Client: My target is a TROVE domain-containing protein from a Chloroflexota bacterium: MSAKPSVEDTQPMKATPDPLPIIESLWSEKHPGQSEINLRGLLPAAKARGDQTYLAELLTVISRSLTMQGKTKIARKSLSTVERLLTTDMPRVRVMYLIERGRVFANSNEPSKASILWRSAWKVARDLGEQELANQAAQLHATLKKERPDIRDTHNPRDTGGLKSSAVAG

My starting design is this antibody Fv: VH: EVQLVESGGGLVQPGGSLRLSCAASGFSFSLYFIHWVRQAPGKGLEWVGALGGSSYAFYNSNLKSRFTISRDTSKNTVYLQMNSLRAEDTAVYYCARGGEGDDLLIPAYWGQGTLVTVSS VL: DIQMTQSPSSLSASVGDRVTITCRASESINKDLSWYQQKPGKAPKLLIYNANTLQSGVPSRFSGSGSGTDFTLTISSLQPEDFATYYCKQGSELPFTFGQGTKVEIK

How does it sit?

Consultant: Every structure and binding effect here is inferred by computation, not observed. Numbering runs sequentially along each chain; antibody residues carry HC (heavy chain) or LC (light chain), and unmarked residues are the target's.

The Fv lies across a largely helical surface. HC Phe33, HC Phe58, HC Leu104, HC Leu105 and LC Leu94 gather around Ile116 and Leu117, while HC Asp102 and LC Asp32 pair with basic residues. Each step is compared with the reference, the best design up to that point.

Client: LC Asp32 forms a salt bridge with Lys113 but sits near the like-charged Glu110. Can I order LC D32R without worrying about losing binding?

Consultant: No, predicted binding drops sharply, and the variant has no reliable placement. Arginine might suit Glu110, but it probably turns the attraction to Lys113 into repulsion.

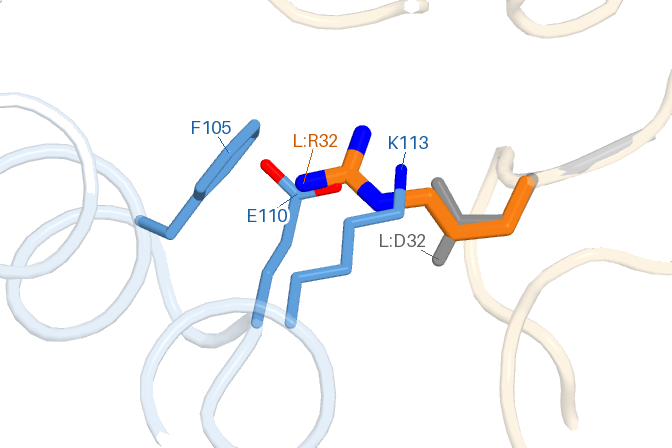
LC D32R beside Phe105, Glu110 and Lys113, with the old side chain gray, the new one orange and target residues blue. Dashes in these pictures mark polar contacts in a single prediction; the description keeps to bonds found in a majority of the models.

Client: HC Tyr56 lies against Arg119, Lys123 and Asp159, hydrogen bonding to Arg119 and Asp159. What's the effect of HC Y56D?

Consultant: Positive, and strongly so in the prediction. Aspartate keeps only the Lys123 contact, but HC Ser54 and HC Ser55 gain hydrogen bonds to Asp127, and HC Leu105 reaches Leu117. A small acidic residue may suit the nearby lysine and let CDR-H2 settle against the helix. This becomes the reference.

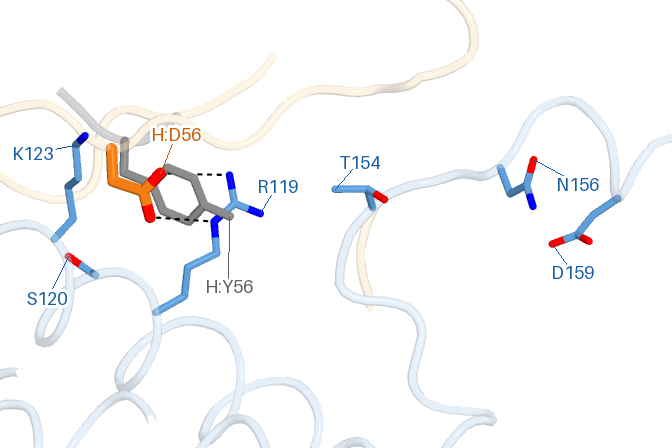
HC Y56D with Arg119, Ser120, Lys123 and Asp159.

Client: HC Gly53 grazes Arg94, and HC Ser54 bonds to Asp127. Is HC G53Y+S54K an upgrade or a downgrade?

Consultant: A large predicted downgrade. Tyrosine meets Arg94 and Val124, and lysine rests on Val124 without pairing with Asp127. The Fv shifts, and HC Ser55 loses Asp127 too. The loop may lack room for the added bulk, though neither mutation can be blamed alone.

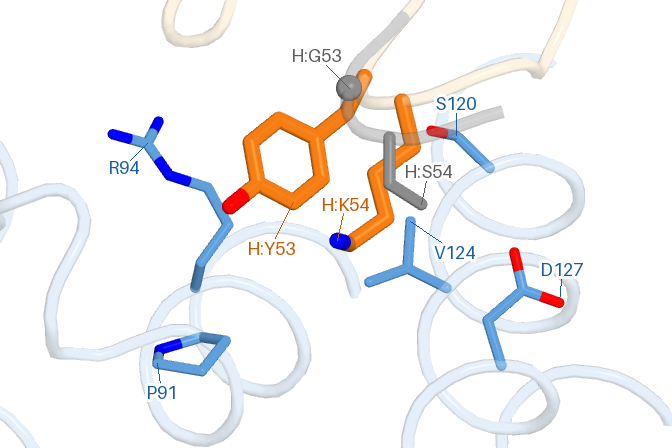
HC G53Y+S54K with Arg94, Ser120, Val124 and Asp127.

Client: HC Tyr32 only brushes Arg94, while LC Leu94 contacts Ile116, Asp153 and Thr154. Which direction does affinity move with HC Y32D + LC L94G?

Consultant: Steeply downward, by prediction, with no dependable binding arrangement. Glycine removes a side chain covering Ile116, a plausible cost, but the HC mutation could also contribute.

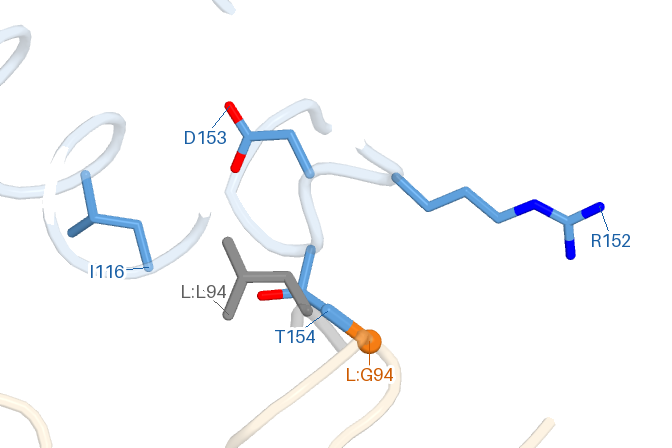
LC L94G with Ile116, Arg152, Asp153 and Thr154.

Client: HC Leu105 nestles against Lys113, Ile116 and Leu117, and LC Leu94 also covers Ile116. Does HC L105F + LC L94Q bind less well than the reference?

Consultant: Yes, it is expected to bind much less well. The ring keeps leucine's partners and adds the target's Phe105, but glutamine only skims Ser112 and Ile116. The Fv moves and both serines lose Asp127. Extra bulk, lost hydrophobic cover or both could be responsible.

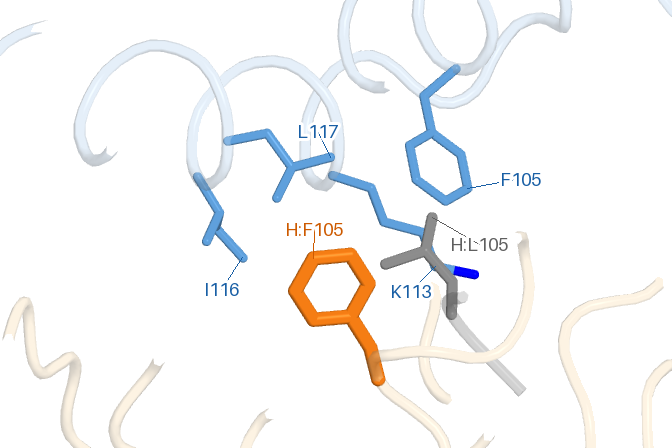
HC L105F with the target's Phe105, Lys113, Ile116 and Leu117.

Client: HC Leu104 rests on Leu117. Is HC L104D safe to order?

Consultant: No, binding likely drops a long way. Aspartate gains a salt bridge to Lys113, but leaves Leu117 and approaches Glu110. The Fv shifts, losing the Asp127 bonds. An ion pair beside a like charge seems a poor exchange for hydrophobic contact.

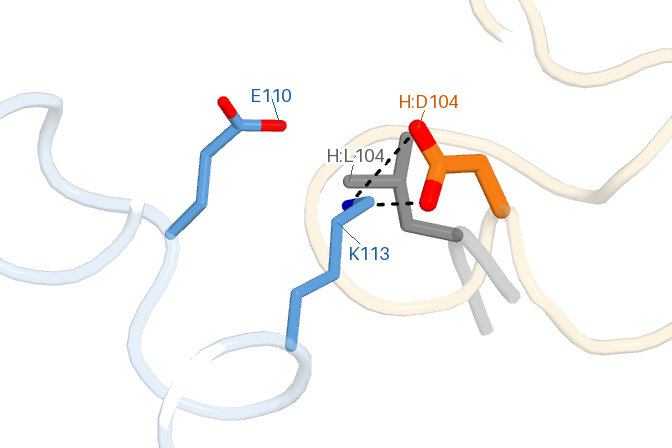
HC L104D with Glu110 and Lys113.

Client: HC Phe58 lies against Ile116 and Arg119, and HC Gly101 lightly touches Glu83, Tyr97 and Arg101. What does HC F58S+G101R do to binding?

Consultant: Negative, heavily so in the prediction, which leaves the Fv's position uncertain. Serine cannot cover Ile116 as a ring does, and the new arginine could crowd or repel the target's Arg101. Either might account for it.

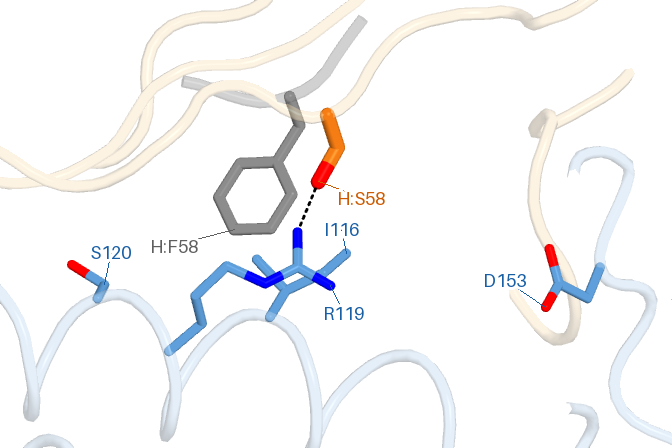
HC F58S with Ile116, Arg119, Ser120 and Asp153.

Client: HC Asp102 forms salt bridges with Arg76 and Arg101. Is HC D102Q an upgrade or a downgrade?

Consultant: A predicted downgrade. Glutamine contacts Arg76 and Phe105 and hydrogen bonds to Arg101, but both salt bridges go, as do the light chain's bridges to Arg152. Neutral contacts apparently cannot replace a negative charge between two arginines.

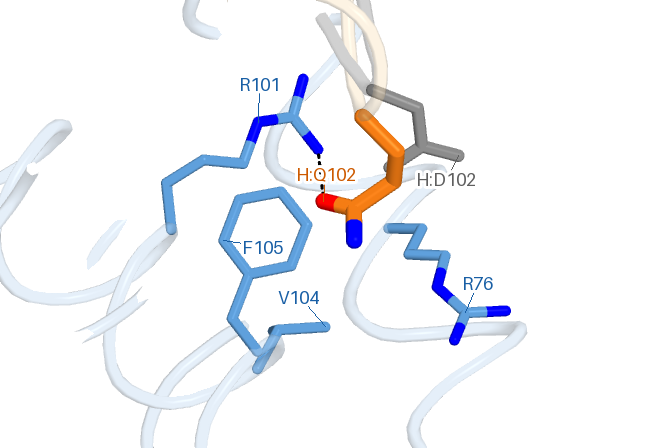
HC D102Q with Arg76, Arg101, Val104 and Phe105.

Client: Starting again from that arginine-paired aspartate, which way does affinity move with HC D102R?

Consultant: Far downward, as modelled. Arginine finds a salt bridge with Glu110 but sits against the like-charged Arg76. The Fv shifts, and HC Ser54 loses Asp127. Reversing the charge seems costlier than removing it.

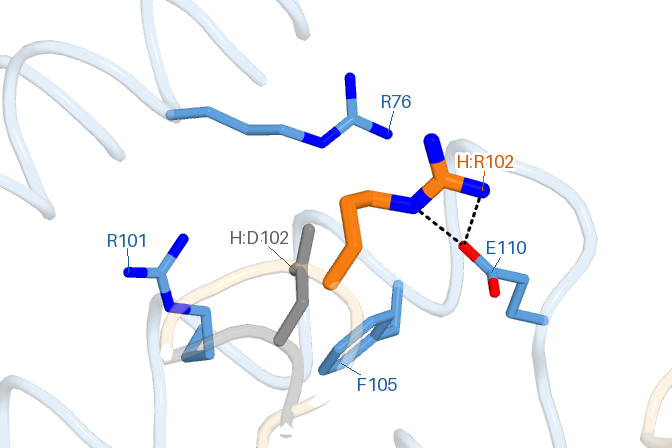
HC D102R with Arg76, Arg101, Phe105 and Glu110.

Client: HC Phe58 contacts Ile116 and Arg119, and LC Asp32 pairs with Lys113 near Glu110. Does HC F58M + LC D32W bind less well than the reference?

Consultant: Yes, much less well by prediction, with no trustworthy placement. Methionine gives up the flat ring and tryptophan the charge. Their effects can't be separated, though losing the Lys113 pairing would also fit the LC D32R result.

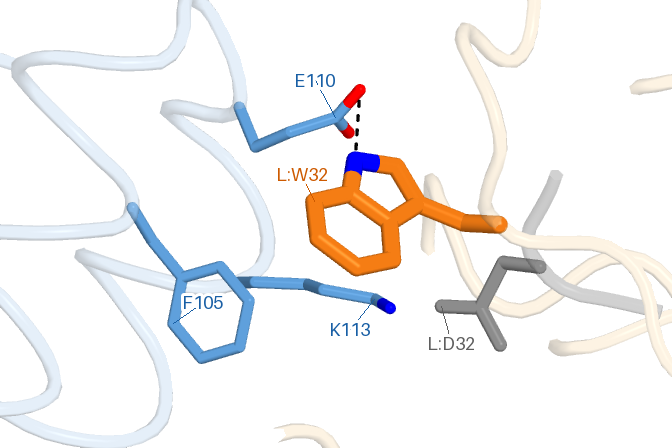
LC D32W with Phe105, Glu110 and Lys113.

Client: Can I order HC D102F, replacing the partner of Arg76 and Arg101, without losing binding?

Consultant: No, expect a large drop; the prediction settles on no clear complex. Rings can stack against arginine, but all three replacements suggest this site prefers a compact negative charge.

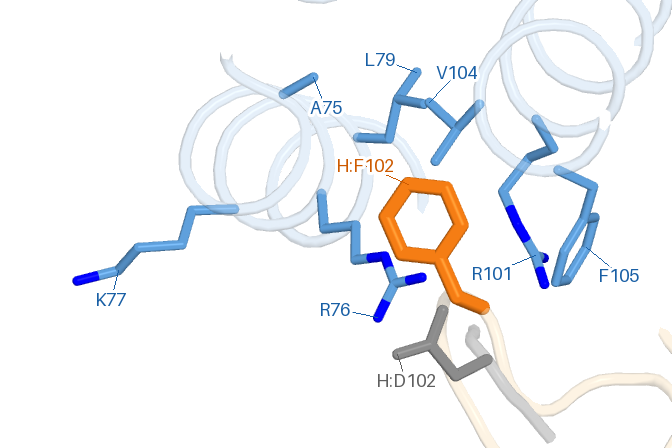
HC D102F with Arg76, Leu79, Arg101 and Phe105.

Client: HC Gly52 now just grazes Arg94 and Ser120, and HC Ile106 has no lasting target contact. What's the effect of HC G52Y+I106L?

Consultant: Positive, as computed. Tyrosine lies against Arg94 and Leu98, while HC Leu106 still makes no regular contact. HC Gly101 gains a backbone hydrogen bond to Glu83 as HC Glu100 loses its bond to Tyr97. The ring may fill unused space, but an indirect contribution from the leucine remains possible. Both mutations enter the reference.

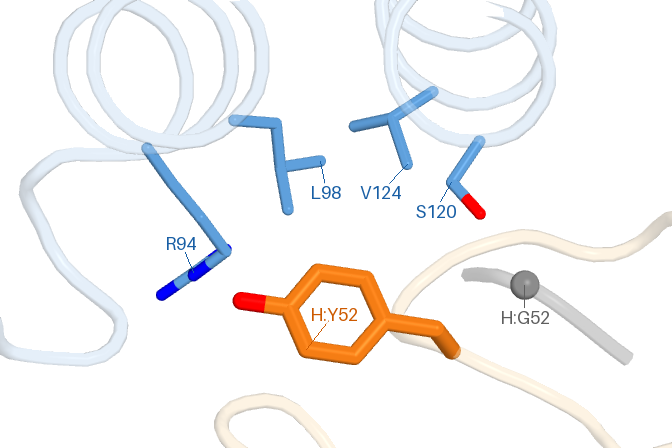
HC G52Y with Arg94, Leu98, Ser120 and Val124.

Client: With HC Tyr52 against Arg94 and Leu98, is HC Y52N an upgrade or a downgrade?

Consultant: A predicted upgrade. Asparagine hydrogen bonds to Arg94 and Ser120, with a backbone bond to Arg94 as well. HC Leu104 gains Phe105 and HC Leu105 contacts Leu117, though HC Phe33 leaves it. The site accommodates a ring, but a smaller amide linking two helices seems to fit better. This is the new reference.

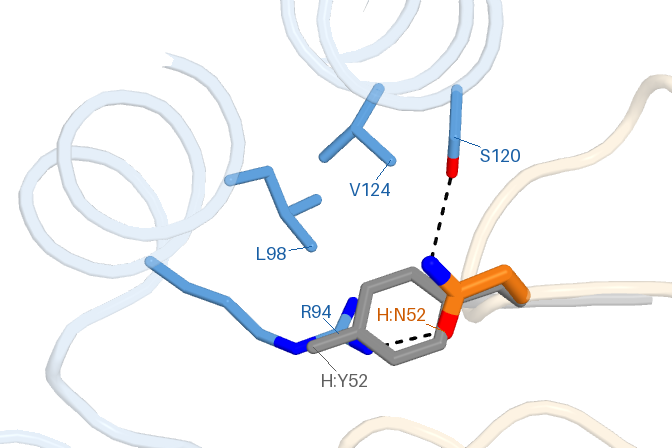
HC Y52N with Arg94, Leu98, Ser120 and Val124.

Client: HC Asp56 now has a salt bridge with Lys123, and HC Leu105 contacts Lys113, Ile116 and Leu117. Where does affinity go with HC D56E+L105M?

Consultant: Sharply downward in the prediction, and the Fv cannot be placed with confidence. Both mutations preserve chemical character but lengthen the side chain, so exact fit may matter. Which one costs more is unresolved.

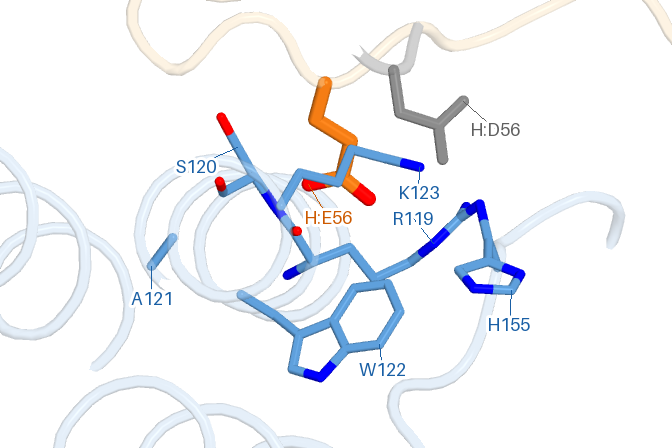
HC D56E with Arg119, Ser120 and Lys123.

Client: HC Gly53 makes only glancing contact with Arg94. Does HC G53R bind less well than the reference?

Consultant: Yes, far less well, as modelled. It puts a positive charge beside Arg94, the Fv shifts, and HC Ser30 loses its backbone bond to that residue. Repulsion is plausible, and so is crowding, since the variant with tyrosine here also shifted.

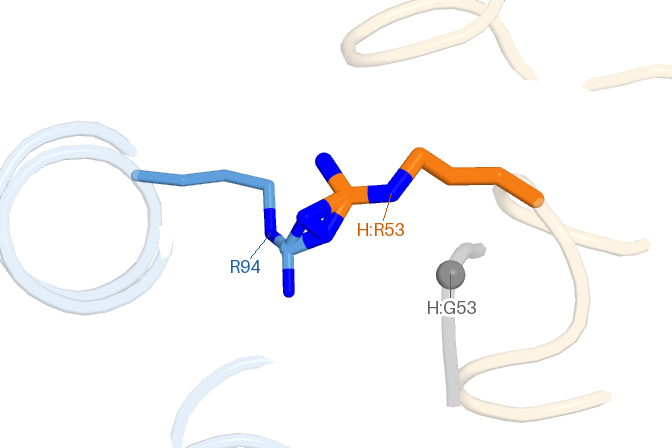
HC G53R with Arg94.

Client: Which design comes out best overall?

Consultant: The one carrying HC G52N+Y56D+I106L. It is predicted to bind far better than the start, with a confidently modelled interface: VH: EVQLVESGGGLVQPGGSLRLSCAASGFSFSLYFIHWVRQAPGKGLEWVGALNGSSDAFYNSNLKSRFTISRDTSKNTVYLQMNSLRAEDTAVYYCARGGEGDDLLLPAYWGQGTLVTVSS VL: DIQMTQSPSSLSASVGDRVTITCRASESINKDLSWYQQKPGKAPKLLIYNANTLQSGVPSRFSGSGSGTDFTLTISSLQPEDFATYYCKQGSELPFTFGQGTKVEIK

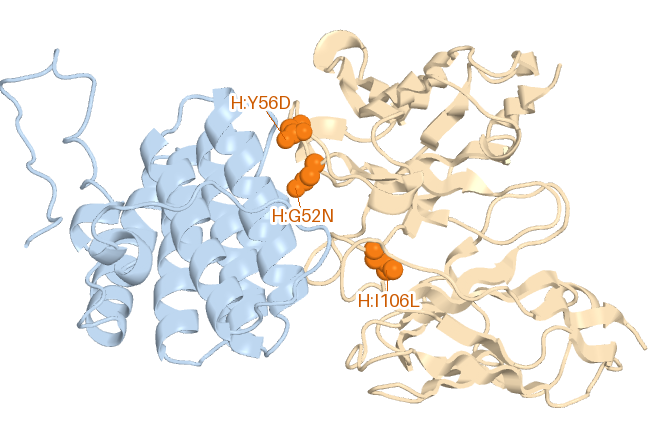
The whole final complex, with the target pale blue, the binder pale orange and side chains differing from the start as orange spheres.

Client: So what does this target want from a binder?

Consultant: The predictions favor a hydrophobic center over Ile116 and Leu117, supplied by HC Phe33, HC Phe58, HC Leu104, HC Leu105, LC Leu94 and LC Phe96. Among these, only HC Leu104 is tested alone, so the evidence for the others is less direct.

Around that center they favor short acidic side chains: HC Asp102 between Arg76 and Arg101, LC Asp32 at Lys113, and HC Asp56 at Lys123. CDR-H2 does best small and polar, with HC Asn52 linking Arg94 and Ser120, glycine at HC position 53, and HC Ser55 bonding to Asp127.

They argue against positive charge facing the target's arginines and lysines, bulk at HC position 53, and polar replacements in the hydrophobic center. A new salt bridge is no guarantee of better predicted binding if it displaces the Fv and costs its other contacts.